Biochemist: The target is an (S)-ureidoglycine aminohydrolase cupin domain-containing protein from Oceanospirillales.

Target sequence: MSSTKIIDFKKSTVSPAVSVVDAERRISGAPEQSLQNIYAAESQKLLSGTWSSEIGKWSVDYSHRHEFCYLVHGHIVLTDEDGEESTFKAGDAFVIPVGFKGSWEVIEPVTKYYVIYNTP

Starting nanobody: QVQLQESGGGLVQAGDSLRLSCAASGRDPSILVIGWFRQAPGKEREFVAGISIIDGSTHYADFVKGRFTISRDNVKNTVYLQMNSLKPEDTAVYYCAAGSTLSARLRLESVDYWGQGTQVTVSS

The predicted pose of the binder on its target:
Amino acid sequence: MSSTKIIDFKKSTVSPAVSVVDAERRISGAPEQSLQNIYAAESQKLLSGTWSSEIGKWSVDYSHRHEFCYLVHGHIVLTDEDGEESTFKAGDAFVIPVGFKGSWEVIEPVTKYYVIYNTP
Amino acid sequence: QVQLQESGGGLVQAGDSLRLSCAASGRDPSILVIGWFRQAPGKEREFVAGISIIDGSTHYADFVKGRFTISRDNVKNTVYLQMNSLKPEDTAVYYCAAGSTLSARLRLESVDYWGQGTQVTVSS
């Protein structure tokens, strides 16, 4: 039996998944996105990794998860259902709580670290 | 390594509804999408629906949009396919599939894990 080890994102061998935002959710552009989901625990209830996106805007619905985000690079705007905008840049941290609906807009290409907690 | 176990198949009449379940167990951080394919006798497997475990987004094949709904129970780590208004042409073996694509539109060649399949038979 071996002890539990720290997961260092820099040493991860998980291959990035790359795709363009689905056409159904696009508001502007067709940004290519990359995801490296490095850690999964609790039967995929707790997830952590890195994500990046090119410039664009798309709709989001956080009906089933909370998400912590830390922006490594870039500039984004999140807009809620009431039209309230929240702007974040490199070095910022924030949480998108379960129930959030609205849009993600990438103003400058973005990279984030995330932790996702999936809920019922 | 991920194991997928389907249930809920059976024989129904045209117009009936049926709900398939896919219980996922095991761990593979690269898996991002769980979905359903189907295969009728003499045909190739075809995509039916997928759901992202990252953002909950869904995608449906054009021929089943509006009649089928995919959903996920995060507590049970189970994915459901609710099939309404079933037609005889929906008769097929339905397979749960898991893959590492970012899009909920799961391609056959990108599936990393398959379930055993569950038969759905729709009679007139």
């Amino acid at each position: 039996m071996s002890s539990t080890k720290i997961i260092d994102f820099k040493k991860s061998t998980v291959s990035p998944a790359v795709s363009v935002v689905d056409a159904e959710r696009r508001i502007s552009g067709a940004p290519e996105q990359s995801l490296q989901n490095i850690y999964a625990a609790e039967s995929q209830k707790l997830l952590s990794g890195t994500w990046s996106s090119e410039i664009g805007k798309w709709s989001v619905d956080y009906s089933h998860r909370h998400e912590f985000c830390y922006l490594v690079h870039g500039h984004i705007v999140l807009t809620d259902e009431d039209g309230e905008e929240s702007t974040f840049k490199a070095g910022d941290a924030f949480v998108i709580p379960v129930g959030f609906k609205g849009s993600w807009e990438v103003i400058e290409p973005v990279t984030k670290y995330y932790v996702i907690y999936n809920t019922p | 390594q991920v194991q997928l176990q389907e249930s809920g198949g059976g024989l129904v009449q045209a117009g009936d509804s049926l709900r398939l379940s896919c219980a996922a167990s095991g761990r593979d951080p690269s898996i991002l999408v769980i979905g359903w394919f189907r295969q009728a006798p003499g045909k190739e497997r075809e995509f039916v629906a997928g759901i992202s475990i990252i953002d909950g987004s869904t995608h449906y094949a054009d021929f089943v949009k509006g009649r089928f709904t995919i959903s996920r129970d995060n507590v049970k780590n189970t994915v459901y396919l609710q099939m309404n208004s079933l037609k005889p042409e929906d008769t097929a073996v339905y397979y749960c599939a898991a893959g590492s694509t970012l899009s909920a539109r799961l391609r056959l060649e990108s599936v990393d894990y398959w379930g055993q399949g569950t038969q759905v038979t729709v009679s007139s």

Structural biologist: Every structure and binding effect we discuss is computed, not measured.

Biochemist: Is binding better after I54Y/H59N in the nanobody's CDR2, or not?

Structural biologist: Predicted to be better, yes. I54 packs against target L35, and its backbone hydrogen-bonds to target R65. Tyrosine gives up that bond but keeps L35, reaches the target's W51, Y114 and I116, and hydrogen-bonds to its K112. A ring with a polar tip seems to suit this largely hydrophobic pocket. Position 59 only grazes target E24 either way, though neither swap is isolated here. This variant becomes the template, the design we build on and compare against.

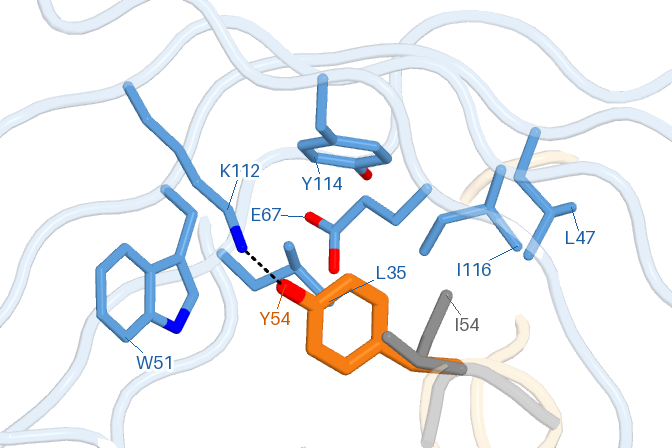
I54Y, with the old side chain gray, the new one orange, and target residues including L35, W51, K112 and Y114 blue. Here and below, any dashes link polar atoms that lie close in one sampled model; the text follows the consensus of the predictions, so the two can differ.

Biochemist: Does I53L/Y54L hurt or help binding?

Structural biologist: It hurts badly, by prediction. In the template, I53 merely brushes the target while Y54 sits in the pocket. Losing the ring may matter, but the variant has no reliable modelled placement, so its contacts can't tell us.

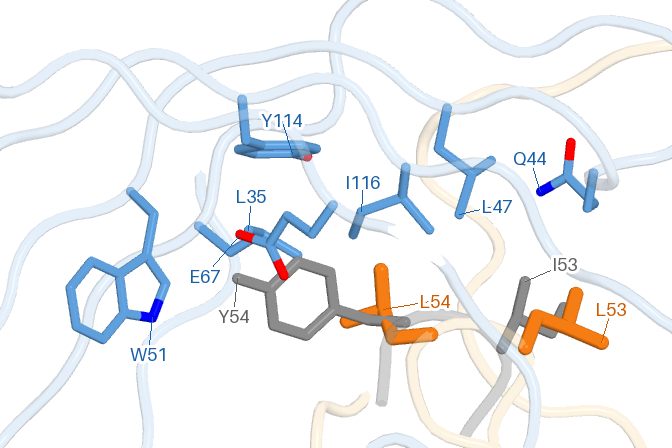
I53L/Y54L near target L35, Q44, L47 and W51.

Biochemist: Is the D55E/G56V variant a weaker or stronger partner?

Structural biologist: Much weaker, the prediction suggests. Glutamate keeps D55's salt bridge to target R25, and valine adds packing against target H64. The backbone bond to target R65 moves from binder position 55 to 54, and framework N74 stops packing on target T119. Perhaps CDR2 shifts unfavorably, but these modest changes hardly explain so large a drop.

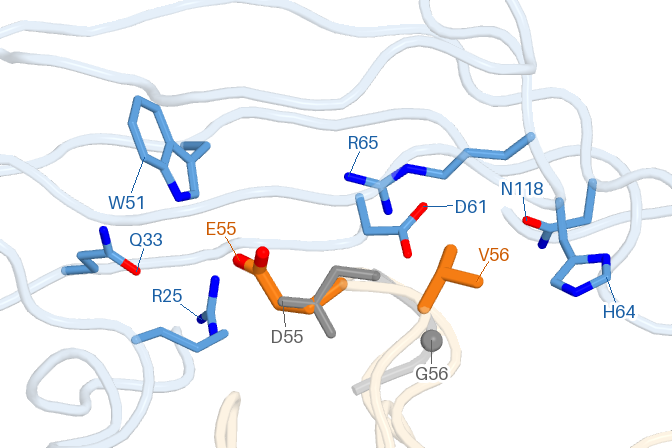
D55E/G56V beside target R25, H64 and R65.

Biochemist: Is binding better with L32I/Y54I?

Structural biologist: No, it's predicted to be worse. L32, in CDR1, rests against target L35 and N37, whereas isoleucine reaches only L35. Position 54 is also left with just target L35. Binder I53 gains a backbone hydrogen bond to target N118, apparently too little compensation.

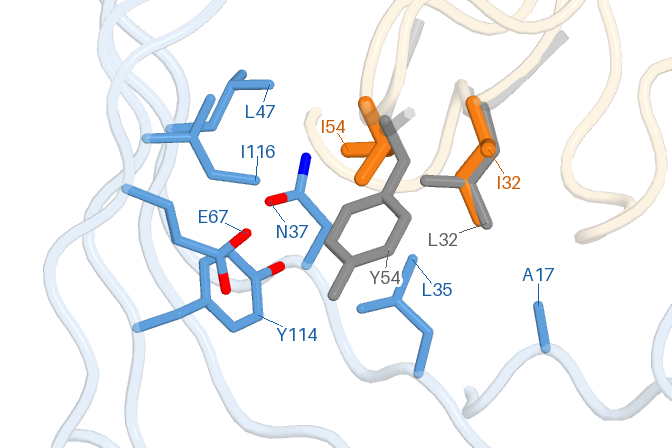
L32I/Y54I with target L35, N37, Y114 and I116.

Biochemist: Tell me whether I53T/Y54W hurts or helps.

Structural biologist: It hurts predicted binding. Threonine skims the same target residues as I53. Tryptophan keeps tyrosine's packing partners but hydrogen-bonds to target Y114 instead of K112. An aromatic ring alone may not suffice, although the threonine could share the blame.

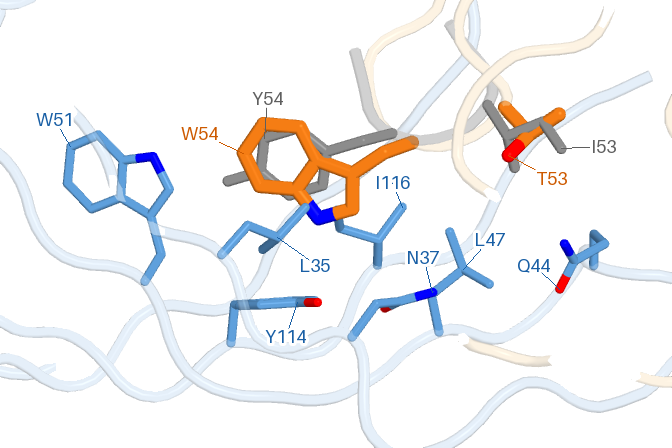
I53T/Y54W among target Q44, W51, Y114 and I116.

Biochemist: Does T101Y, in CDR3, make a weaker or stronger partner?

Structural biologist: Weaker, as modelled. Threonine scarcely reaches target A17, while tyrosine lies against target S19. Binder I53 and R72 gain hydrogen bonds to target N118 and S43, respectively, but framework V75 leaves target P120. The contacts offer no clear reason for the decline.

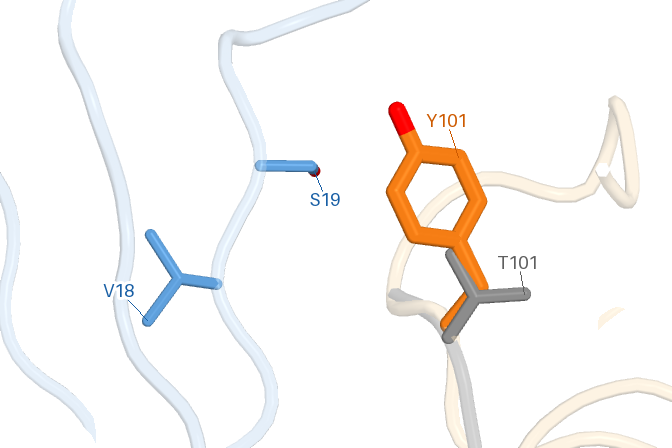
T101Y next to target V18 and S19.

Biochemist: Is binding better after R27L/L102W, or not?

Structural biologist: Not better; the prediction is about unchanged. In CDR1, R27 only grazes the target, while leucine packs against target Q44 and bonds to it through the backbone. In CDR3, tryptophan retains L102's contacts with target S19, Q33 and L35, adding S34 and W51. Binder P29 gains target A40, and binder N74 loses packing on target T119. The extra contact brings no evident benefit, so the template stays.

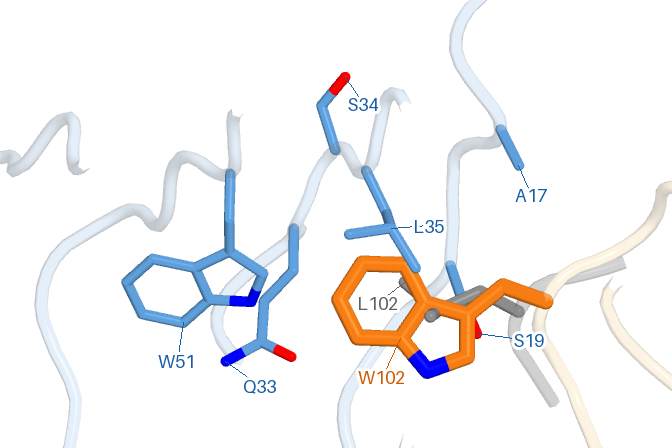
L102W against target S19, Q33, S34, L35 and W51.

Biochemist: Does Y54V alone hurt or help?

Structural biologist: It's expected to hurt. Valine keeps target L35, and backbone bonds form from binder positions 54 and 53 to target R65 and N118. But the contacts with target W51, Y114, I116 and K112 vanish. Valine is probably too short to span the pocket, and this single swap shows that the tyrosine itself matters.

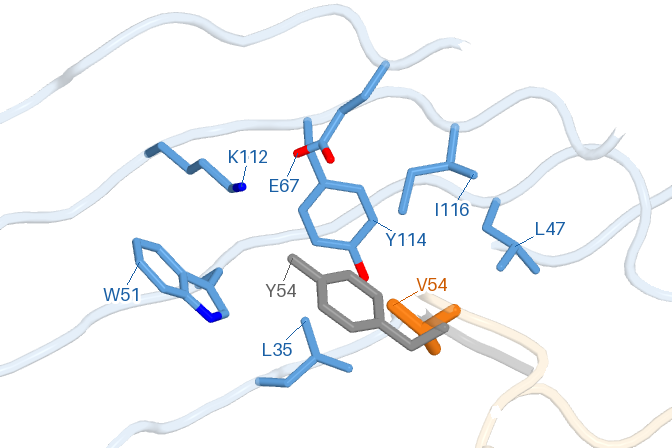
Y54V with target L35, W51, K112 and Y114.

Biochemist: Is the Y54R variant a weaker or stronger partner?

Structural biologist: Far weaker, it appears from the computation, with no dependable binding arrangement to inspect. My inference is that a flexible, positive side chain fits poorly where tyrosine meets hydrophobic residues and the target's positive K112.

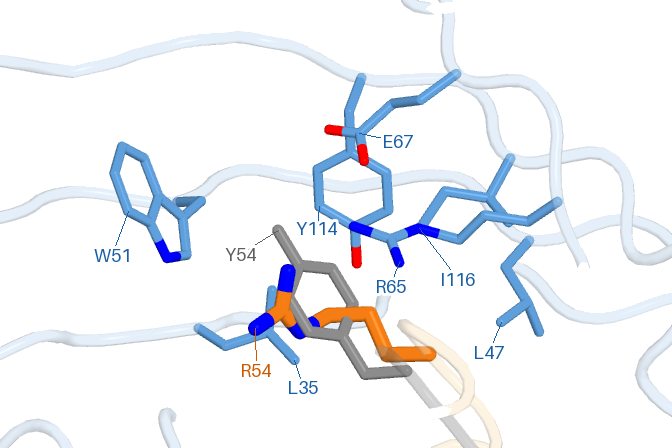
Y54R near target L35, W51, E67 and Y114.

Biochemist: Is binding better with R27S/G56W?

Structural biologist: Yes, predicted binding improves. Glycine 56, lacking a side chain, hardly touches target R65. Tryptophan lies against target H64 and N118 and hydrogen-bonds to N118, plausibly using surface that was left bare. Binder N74 also gains a bond to that residue's backbone, and binder L102 regains target A17. Position 27 stays peripheral, so tryptophan is the likelier contributor, though it isn't tested alone. Both swaps join the template.

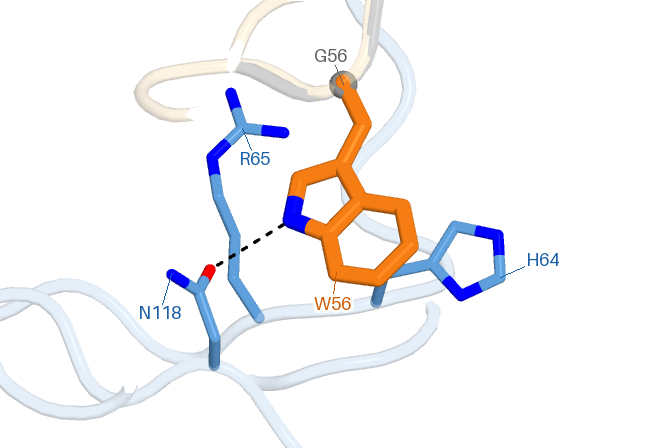
G56W beside target H64, R65 and N118.

Biochemist: Say whether P29I, in CDR1, hurts or helps.

Structural biologist: It helps, according to the prediction. Proline packs against target I38 and Y39, with a backbone hydrogen bond to N37. Isoleucine loses that bond but covers the whole target stretch from N37 to A40, so a branched hydrophobic side chain may fit this strand better. Elsewhere, binder N59 gains a hydrogen bond to target D22, while binder N74 loses its bond to target N118. The template now includes P29I.

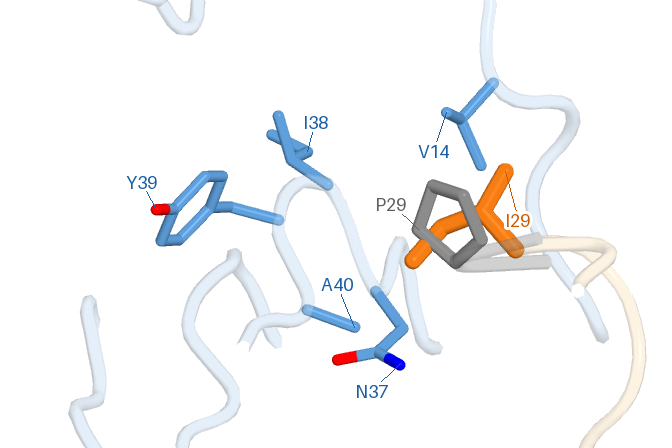
P29I along target N37, I38, Y39 and A40.

Biochemist: Is L32S/S103K a weaker or stronger partner?

Structural biologist: Much weaker, as computed. Serine 32 makes no lasting contact where leucine met target L35 and N37. In CDR3, lysine trades S103's hydrogen bond to target D22 for packing on target S19, and binder N59 loses D22 too. Lost packing, lost hydrogen bonds or both could be responsible.

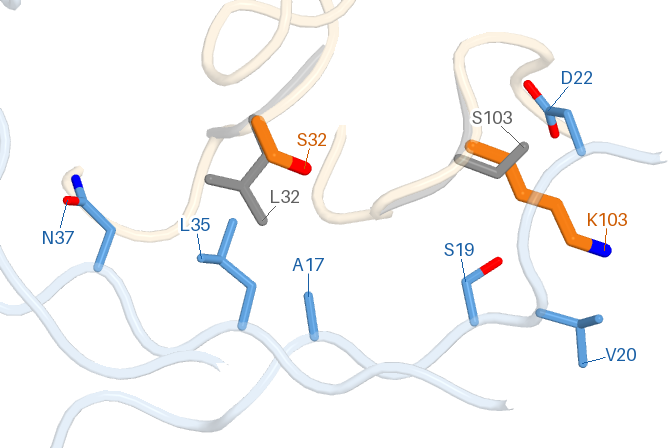
L32S/S103K with target S19, D22, L35 and N37.

Biochemist: Is binding better after D28N/L32E, or not?

Structural biologist: It's predicted to be far worse. Binder position 28 has no stable contact before or after. Glutamate 32 still touches target L35 but loses N37. Putting a charge against the target's leucine is probably costly, although the two swaps aren't separated.

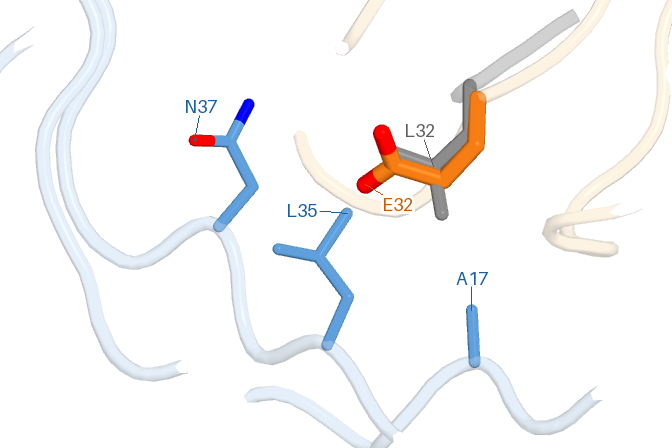
L32E near target A17, L35 and N37.

Biochemist: Does D28E/D55S hurt or help?

Structural biologist: It hurts modelled binding. Position 28 goes from no stable contact to brushing target Q44. Serine 55 preserves the backbone bond to target R65 but, being neutral, can't keep aspartate's salt bridge to target R25. That loss is the more plausible cause.

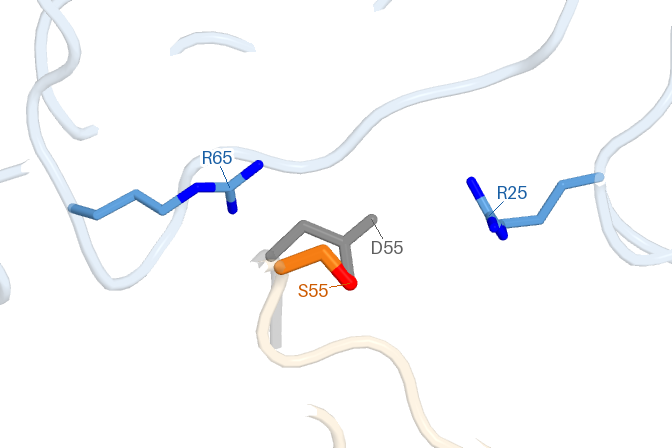
D55S with target R25 and R65.

Biochemist: Is the Y54E variant a weaker or stronger partner?

Structural biologist: Far weaker, by prediction. Glutamate retains target L35 and I116 but loses W51, Y114 and the bond to K112. It also sits close to target E67, where like charges probably repel, and binder L32 slips off target N37.

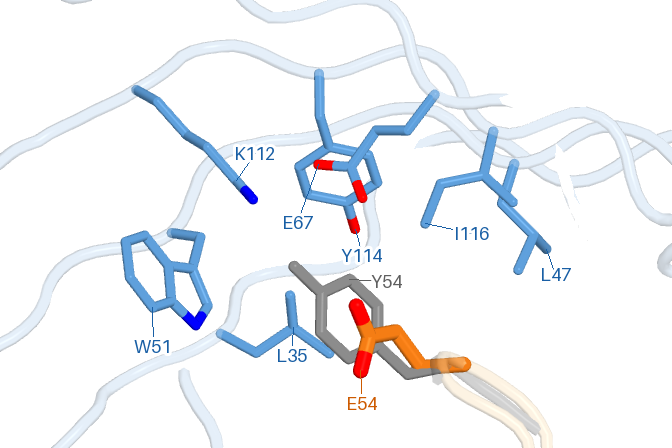
Y54E among target L35, E67, K112 and I116.

Biochemist: Which design comes out best overall?

Structural biologist: The one carrying R27S/P29I/I54Y/G56W/H59N. It is predicted to bind far better than the starting nanobody, with a confidently modelled interface.

Its sequence: QVQLQESGGGLVQAGDSLRLSCAASGSDISILVIGWFRQAPGKEREFVAGISIYDWSTNYADFVKGRFTISRDNVKNTVYLQMNSLKPEDTAVYYCAAGSTLSARLRLESVDYWGQGTQVTVSS

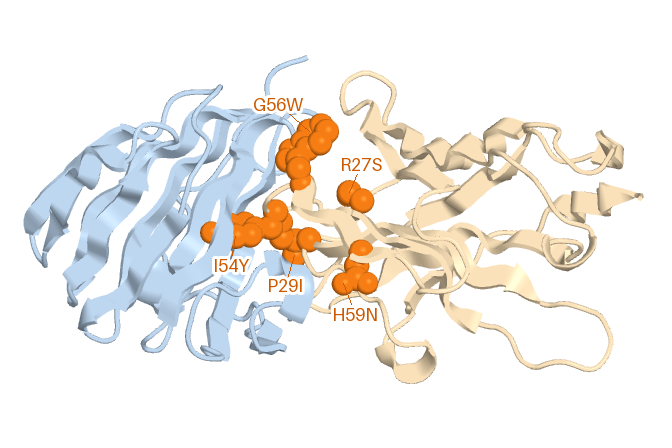
The whole final complex, with the target pale blue, the binder pale orange and side chains that differ from the start as orange spheres.

Biochemist: What does this target want from a binder?

Structural biologist: The predictions favor an interface centered on CDR2. Tyrosine at 54 combines packing on target L35, W51, Y114 and I116 with a hydrogen bond to K112. Aspartate at 55 pairs with target R25, and tryptophan at 56 appears to suit target H64 and N118. In CDR1, they favor hydrophobic isoleucine at 29 and leucine at 32, along the target's L35 to A40 stretch. Around this core, binder L102 adds packing, S103 and N59 hydrogen-bond to target D22, and framework K65 forms a salt bridge with target E24.

They disfavor charged or smaller aliphatic residues at 54. With less certainty, because the swaps come in pairs, they also disfavor polar residues at 32 and giving up the bonds to target R25 or D22. Added bulk in CDR3 shows no predicted benefit, so matching the local shape and chemistry seems to count for more than simply touching more of the target.